Client: The target is bacterial 6-carboxy-5,6,7,8-tetrahydropterin synthase: MYELTIKRSFVAKHGLRHYQGGTEPIHEHEWHVWITITGTTLDQSGCLIDFVDLNTWFEQSIADWNGKILNEVPPFDDKTSSPSAENVAKVIYNRLSEVVPNTVVLRQIEVEEEPGCRAAYRGMD

The starting nanobody is: DVQLQASGGGSVQAGGSLRLSCVASQNNIEFFVVGWYRQVPGSQRERVALILGELIIYAGSVEGRFTISRDNAKNSIYLQMNNLKPEDSAVYYCRANSLDRYWGQGTQVTVSS

A model of the two together, with the target as the first chain:
Amino acid sequence: MYELTIKRSFVAKHGLRHYQGGTEPIHEHEWHVWITITGTTLDQSGCLIDFVDLNTWFEQSIADWNGKILNEVPPFDDKTSSPSAENVAKVIYNRLSEVVPNTVVLRQIEVEEEPGCRAAYRGMD
Amino acid sequence: DVQLQASGGGSVQAGGSLRLSCVASQNNIEFFVVGWYRQVPGSQRERVALILGELIIYAGSVEGRFTISRDNAKNSIYLQMNNLKPEDSAVYYCRANSLDRYWGQGTQVTVSS
Repeated sequence: MYELTIKRSFVAKHGLRHYQGGTEPIHEHEWHVWITITGTTLDQSGCLIDFVDLNTWFEQSIADWNGKILNEVPPFDDKTSSPSAENVAKVIYNRLSEVVPNTVVLRQIEVEEEPGCRAAYRGMD
Repeated sequence: DVQLQASGGGSVQAGGSLRLSCVASQNNIEFFVVGWYRQVPGSQRERVALILGELIIYAGSVEGRFTISRDNAKNSIYLQMNNLKPEDSAVYYCRANSLDRYWGQGTQVTVSS
């Protein structure tokens, strides 16, 4: 079983909904994202997945968020959806899991907005 | 409780065309990722076509013959299927993602030789 992790980032503003009686004041983070892929089969170059492809899919998966206020773009423009690190990780996972090839498994998306504080979503068990 | 309903299936001769439609039950939900999958009994569902942002991906077996599209105003997803082959016979399912992931109920496509 091979495993690889890539780290990417994007900049977006957010405020937690339903926090201490309301929505937090909107503030900006650099969002750090770790994408973990597993699999058993390497391509003819000895790679589990092409990093250029994985990067393109990641950039497309957050394209509607980059430089935006998450509370104003789907799926967090719905006031029942809070743009927490946990939910951001879940949405990125759900978007990427549709595009990765069936030769690999998207194991985990991990997100850090506040230094030292990470939330992960695995989409299984 | 969002529901997706696929329609537009049916029987057609090889070389024919069909257009599948999928409508979400809630109009106020926007989907970033939309797609079509198909399944033959006894097999796993396979991805046929997908829209992720500006990226459109097709299965190799349908590229050049099928076109995925969406109409956000109608909360609808389409699959135009041209030059159909018997191998395209399957139940077709739509797929959409927002905070959660949703499947549609399937529609049968049958292509006779």

Consultant: Every structure here is predicted, and every change in binding is computed from those structures rather than measured.

Client: Numbering each chain sequentially, what does L99T in the binder's CDR3 do?

Consultant: It is predicted to weaken binding. Leucine rests against target P75 and N87, with a backbone hydrogen bond to N94. The shorter, polar threonine only touches N94, suggesting that nonpolar reach matters here. The starting sequence remains the working design.

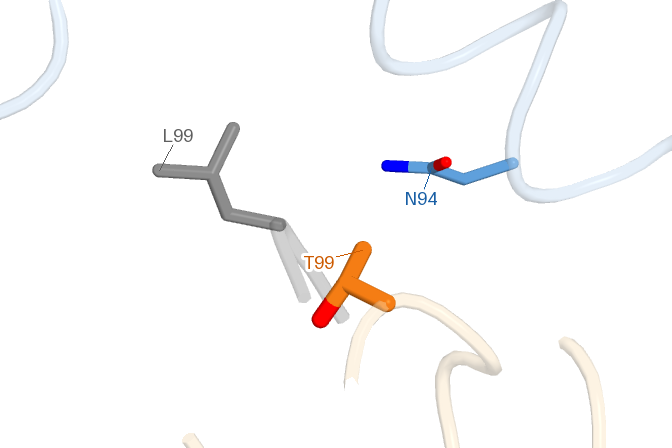
L99T beside target N94, with the old binder overlaid on the new pose, the old side chain gray, the new orange and the target blue. In every panel, a dashed line is a polar contact in that particular model; some don't hold up in repeat predictions, and the text doesn't count them.

Client: What about I57V in CDR2 together with L99S?

Consultant: This mutant ranks far worse. Valine loses isoleucine's contact with target V99, serine holds none of leucine's contacts, and binder D100 loses its salt bridge to target K90. Either shortened side chain could be responsible.

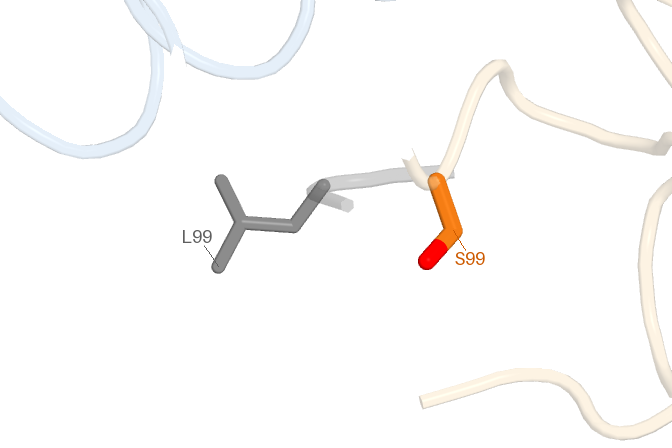
L99S, with the old binder overlaid on the new pose and no target residue near enough to draw.

Client: And L52V, in CDR2?

Consultant: The predicted effect is strongly negative. Binder L52 nestles among target W57, Q60, S61 and V99, all in helices. With valine the binder cannot be placed reliably, so poorer filling of that patch is only a possible explanation.

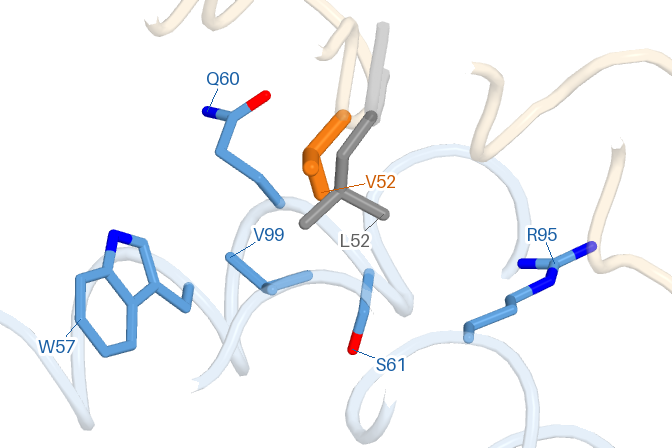
L52V with target W57, Q60, S61, R95 and V99.

Client: How does nearby E54L fare?

Consultant: It is predicted to be tolerated, with no real gain, so E54 stays. Both residues hydrogen-bond to target Q60 through their backbone, which probably explains why the side chain matters little.

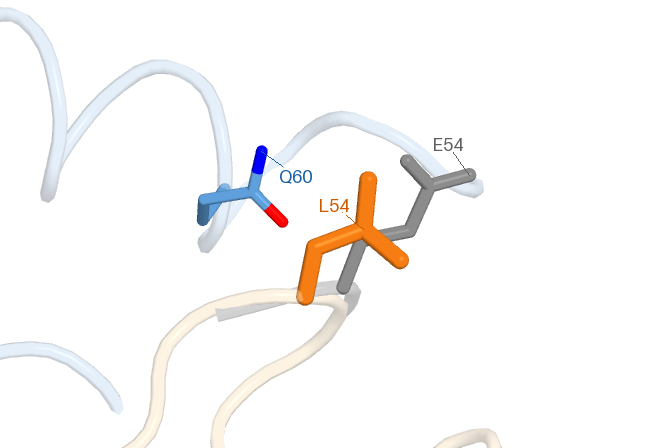
E54L beside target Q60.

Client: Suppose V33I in CDR1 is paired with L99N?

Consultant: The pair is predicted to be very damaging. Isoleucine touches target R95 and E98 just as valine does, but asparagine gives up leucine's hold on P75, N87 and N94. That points toward L99N, though the mutations are not separated.

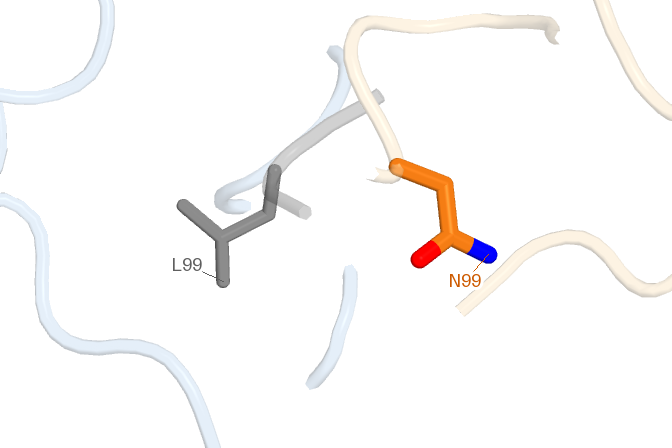
L99N, with the old binder superimposed on the new pose and no target residue within drawing range.

Client: What happens with F32P in CDR1 and R95P in CDR3?

Consultant: The mutant ranks worse. At binder position 32, proline keeps phenylalanine's contacts with target D64 and R95 but drops Q60 and S61. At binder position 95, it removes the salt bridge to target E98. Prolines also restrict the backbone, which may add to the cost.

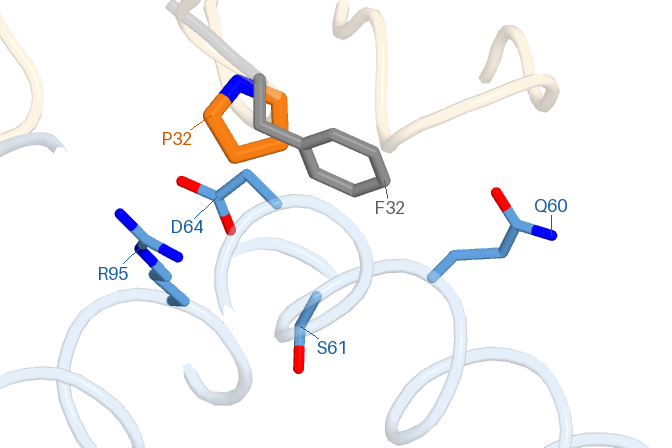
F32P with target Q60, S61, D64 and R95, the old binder overlaid on the new pose.

Client: And L52G with L99F?

Consultant: Together they are predicted to weaken binding greatly. Glycine, lacking a side chain, only grazes target W57 and Q60, while phenylalanine finds no lasting partner in place of leucine's. The whole binder shifts, perhaps because both leucines help seat it.

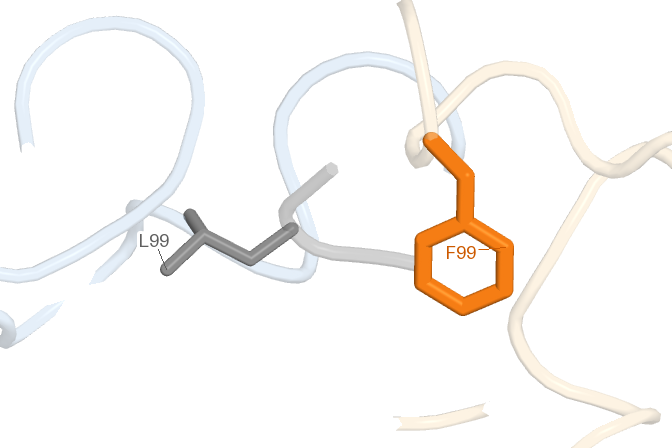
L99F, with the old binder placed over the new pose and no target residue close enough to show.

Client: What does N97L do in CDR3?

Consultant: It is predicted to be advantageous and enters the working design. Asparagine's hydrogen bond to the backbone of target N94 gives way to leucine lying against E98, plausibly along that glutamate's nonpolar stem. CDR1 also rearranges: binder F31 gains target D64, V73 and P74 as binder E30 and F32 lose contacts, so some benefit may be indirect.

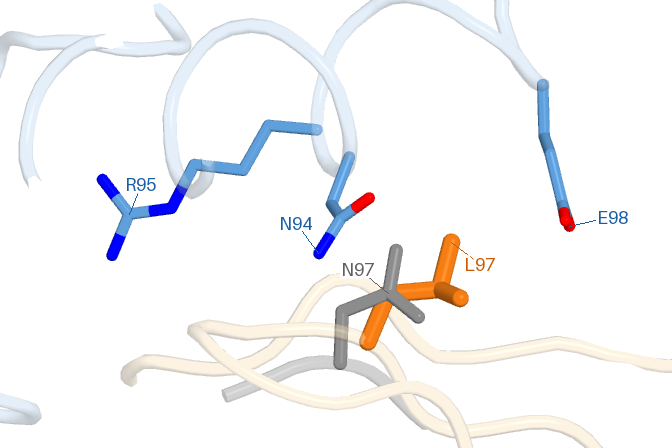
N97L with target N94, R95 and E98.

Client: On that background, how about F31V in CDR1 with L99W?

Consultant: This ranks far worse. Tryptophan keeps most of leucine's contacts, reaches target F76 and hydrogen-bonds to S81. Valine, however, loses phenylalanine's contacts with target D64, V73 and P74 and the backbone bond to R95. That loss may dominate, or tryptophan may fit poorly despite its reach.

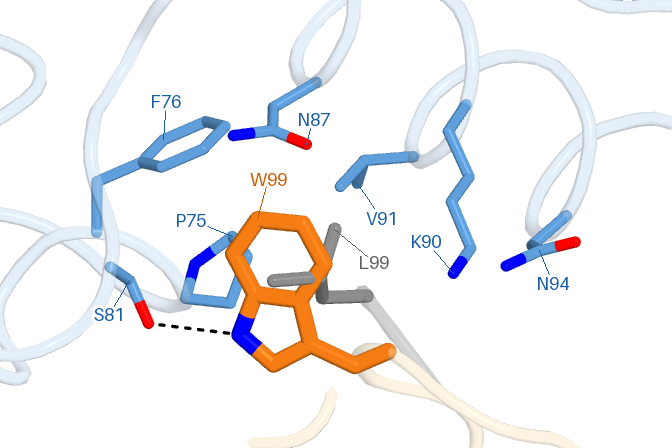
L99W among target P75, F76, S81, N87, K90, V91 and N94.

Client: And F31H alone?

Consultant: The predicted effect is positive, and the working design now carries F31H and N97L. Histidine no longer touches target V73, but keeps a ring against D64 and P74 and the backbone bond to R95. It adds a hydrogen bond to D64, so a polar ring seems better suited to this acidic neighbor.

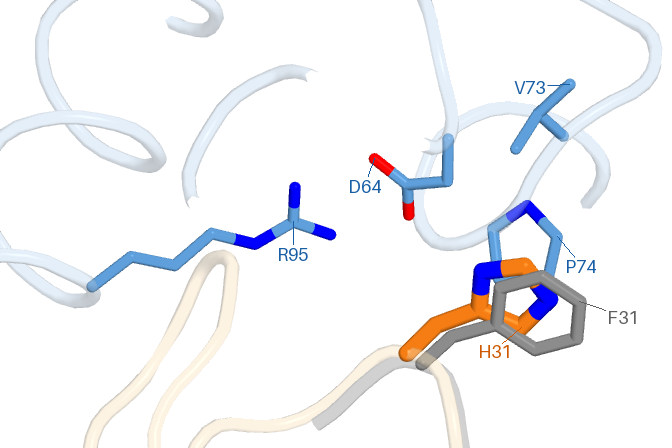
F31H with target D64, V73, P74 and R95.

Client: What about L55M in CDR2?

Consultant: It is predicted to be highly damaging. Leucine lies against target T56 and Q60, whereas the longer, flexible methionine leaves T56 for W57 and V99. Binder H31 and framework R47 lose hydrogen bonds to target R95 and V100 respectively, suggesting a disturbed fit elsewhere.

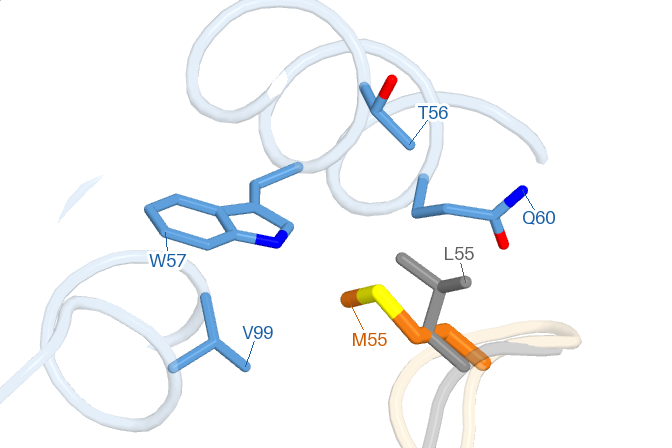
L55M with target T56, W57, Q60 and V99.

Client: How do L97F and D100N fare together in CDR3?

Consultant: They rank far worse. Phenylalanine retains leucine's contact with target E98 but not N94. Neutral asparagine turns the salt bridge with target K90 into a hydrogen bond, and binder R101 loses its bonds to target Y121 and G123. Added bulk, lost charge or both could explain it.

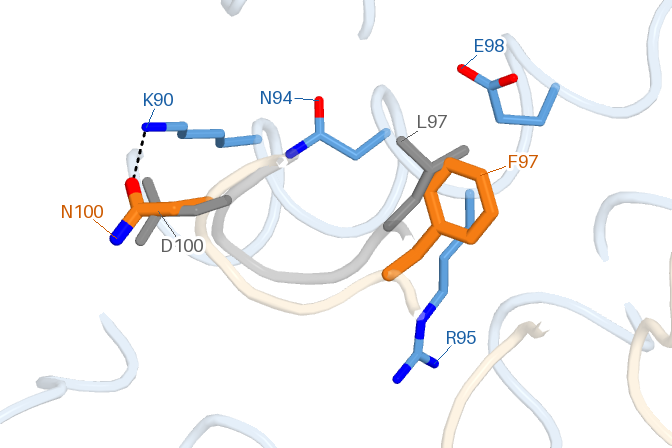
L97F and D100N with target K90, N94, R95 and E98.

Client: Back in CDR2, what does E54D do?

Consultant: The predicted effect is neutral, and the working design keeps E54. The shorter acid makes the same backbone bond to target Q60, as leucine does at this position.

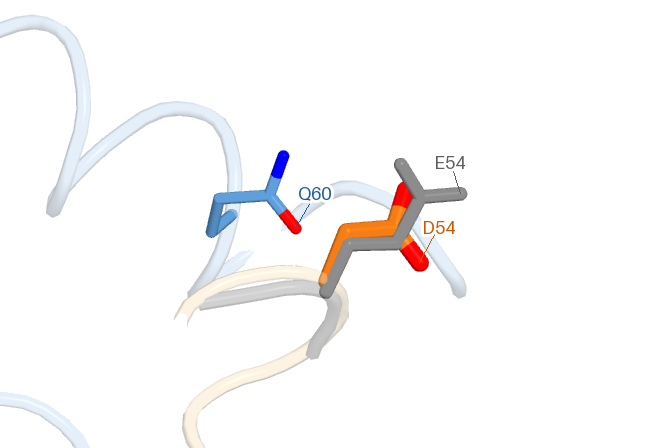
E54D beside target Q60.

Client: And L52F?

Consultant: It is predicted to weaken binding sharply. The ring still meets target Q60 and S61, but trades W57 and V99 for R95, and binder E54 loses its bond to Q60. Taken with the valine mutant, this suggests the patch needs leucine's shape as well as its hydrophobicity.

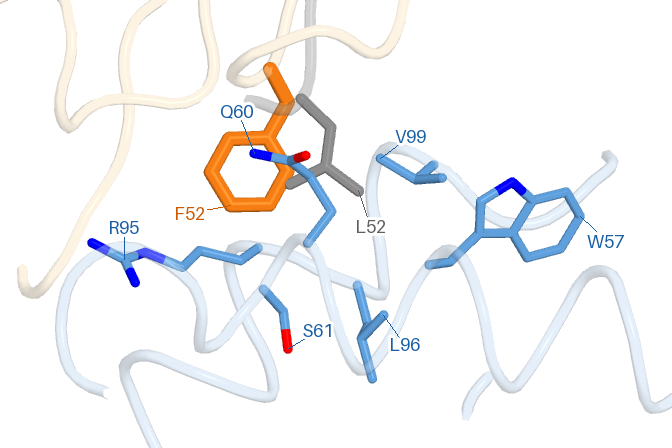
L52F among target W57, Q60, S61, R95, L96 and V99.

Client: What of I57R in the same loop?

Consultant: That mutant ranks far worse. Isoleucine makes nonpolar contact with target V99. Arginine instead hydrogen-bonds to that residue's backbone, while binder R47 loses its own bond there. The mutation appears to sacrifice packing for a bond the framework already supplies.

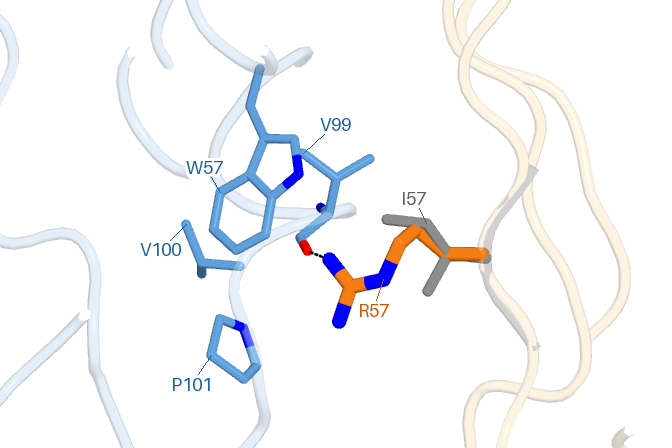
I57R with target W57, V99, V100 and P101.

Client: Suppose CDR3 takes S98L and D100A?

Consultant: The predicted effect is severely negative. In the working design, S98 bonds through its backbone to target N94, and D100 pairs with target K90. Alanine cannot form that salt bridge, but the mutant has no dependable pose, so contacts cannot settle the cause.

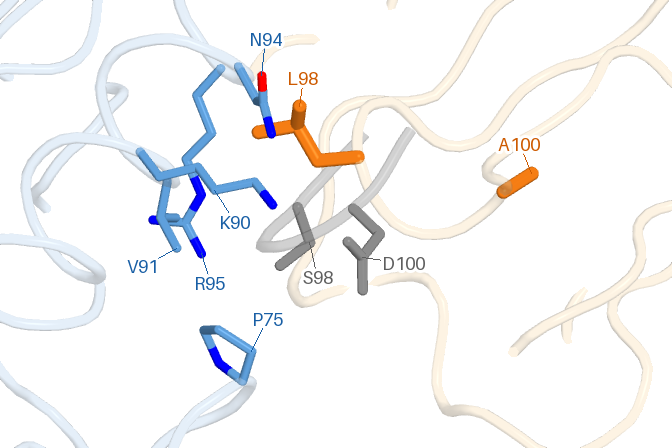
S98L and D100A overlaid on the earlier design's pose, with target P75, K90, V91, N94 and R95.

Client: And R95Y with R101S, also in CDR3?

Consultant: These are predicted to be very damaging. Tyrosine touches and hydrogen-bonds to target E98 but cannot replace the salt bridge. Serine loses arginine's contacts with target N94, Y121 and G123, plus a salt bridge to D125. Removing positive charge near these acids is a likely cause, with each mutation's share unknown.

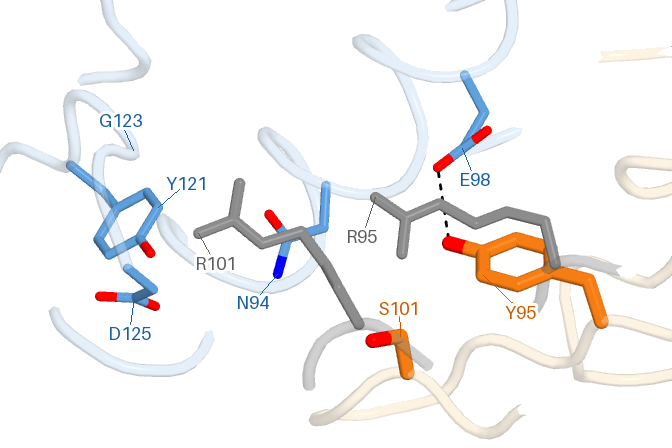
R95Y and R101S with target N94, E98, Y121, G123 and D125.

Client: What about N28G in CDR1 with L55I in CDR2?

Consultant: The pair is predicted to strengthen binding, and both join the working design. Glycine gives up asparagine's contact with target P74, while isoleucine meets target T56 and Q60 as leucine does. The contacts do not explain the gain, and neither mutation can be credited alone.

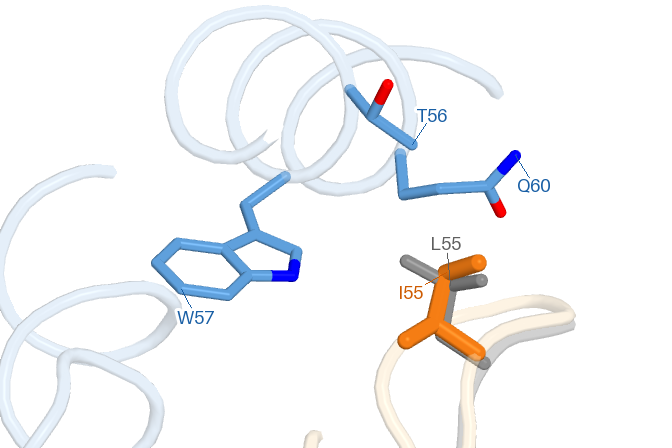
L55I with target T56, W57 and Q60.

Client: Which design is best overall?

Consultant: The one carrying N28G, F31H, L55I and N97L. It ranks far better than the start, and its interface is predicted with confidence. Its sequence is: DVQLQASGGGSVQAGGSLRLSCVASQNGIEHFVVGWYRQVPGSQRERVALILGEIIIYAGSVEGRFTISRDNAKNSIYLQMNNLKPEDSAVYYCRALSLDRYWGQGTQVTVSS

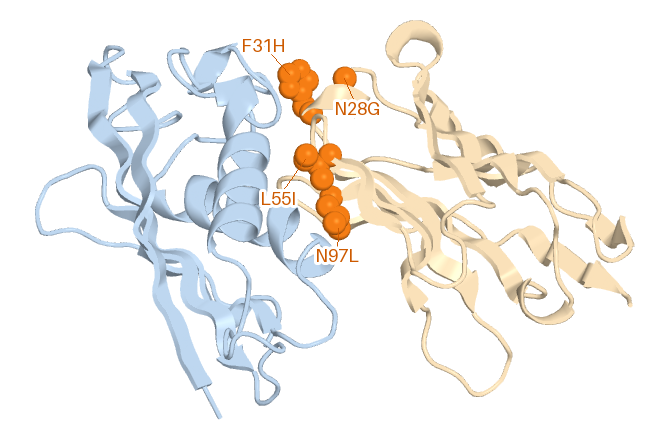
The final complex, with the target pale blue, the binder pale orange and side chains that differ from the start as orange spheres.

Client: So what does this target want from a binder?

Consultant: The predictions favor closely fitting aliphatic side chains on a largely helical surface. Binder L52 sits among target W57, Q60, S61 and V99, binder I57 against V99, binder L97 along N94 and E98, and binder L99 by P75, N87, K90 and V91. Isoleucine at binder position 55 is favored in combination with G28.

Around these, they favor matched polar partners: binder H31 with target D64, binder D100 with target K90, and binder R95 with target E98. The framework contributes too, with Y37 hydrogen-bonding to target E98 and R47 to the neighboring target backbone. Binder position 54 bonds through its backbone and tolerates both leucine and aspartate.

The predictions argue against shrinking or enlarging binder L52, small polar residues at 99, methionine at 55 and arginine at 57. They also discourage removing the CDR3 charges, though that evidence comes from paired mutations. A new hydrogen bond looks useful when the surrounding packing largely survives, as with H31, and costly when it replaces that packing, as with R57.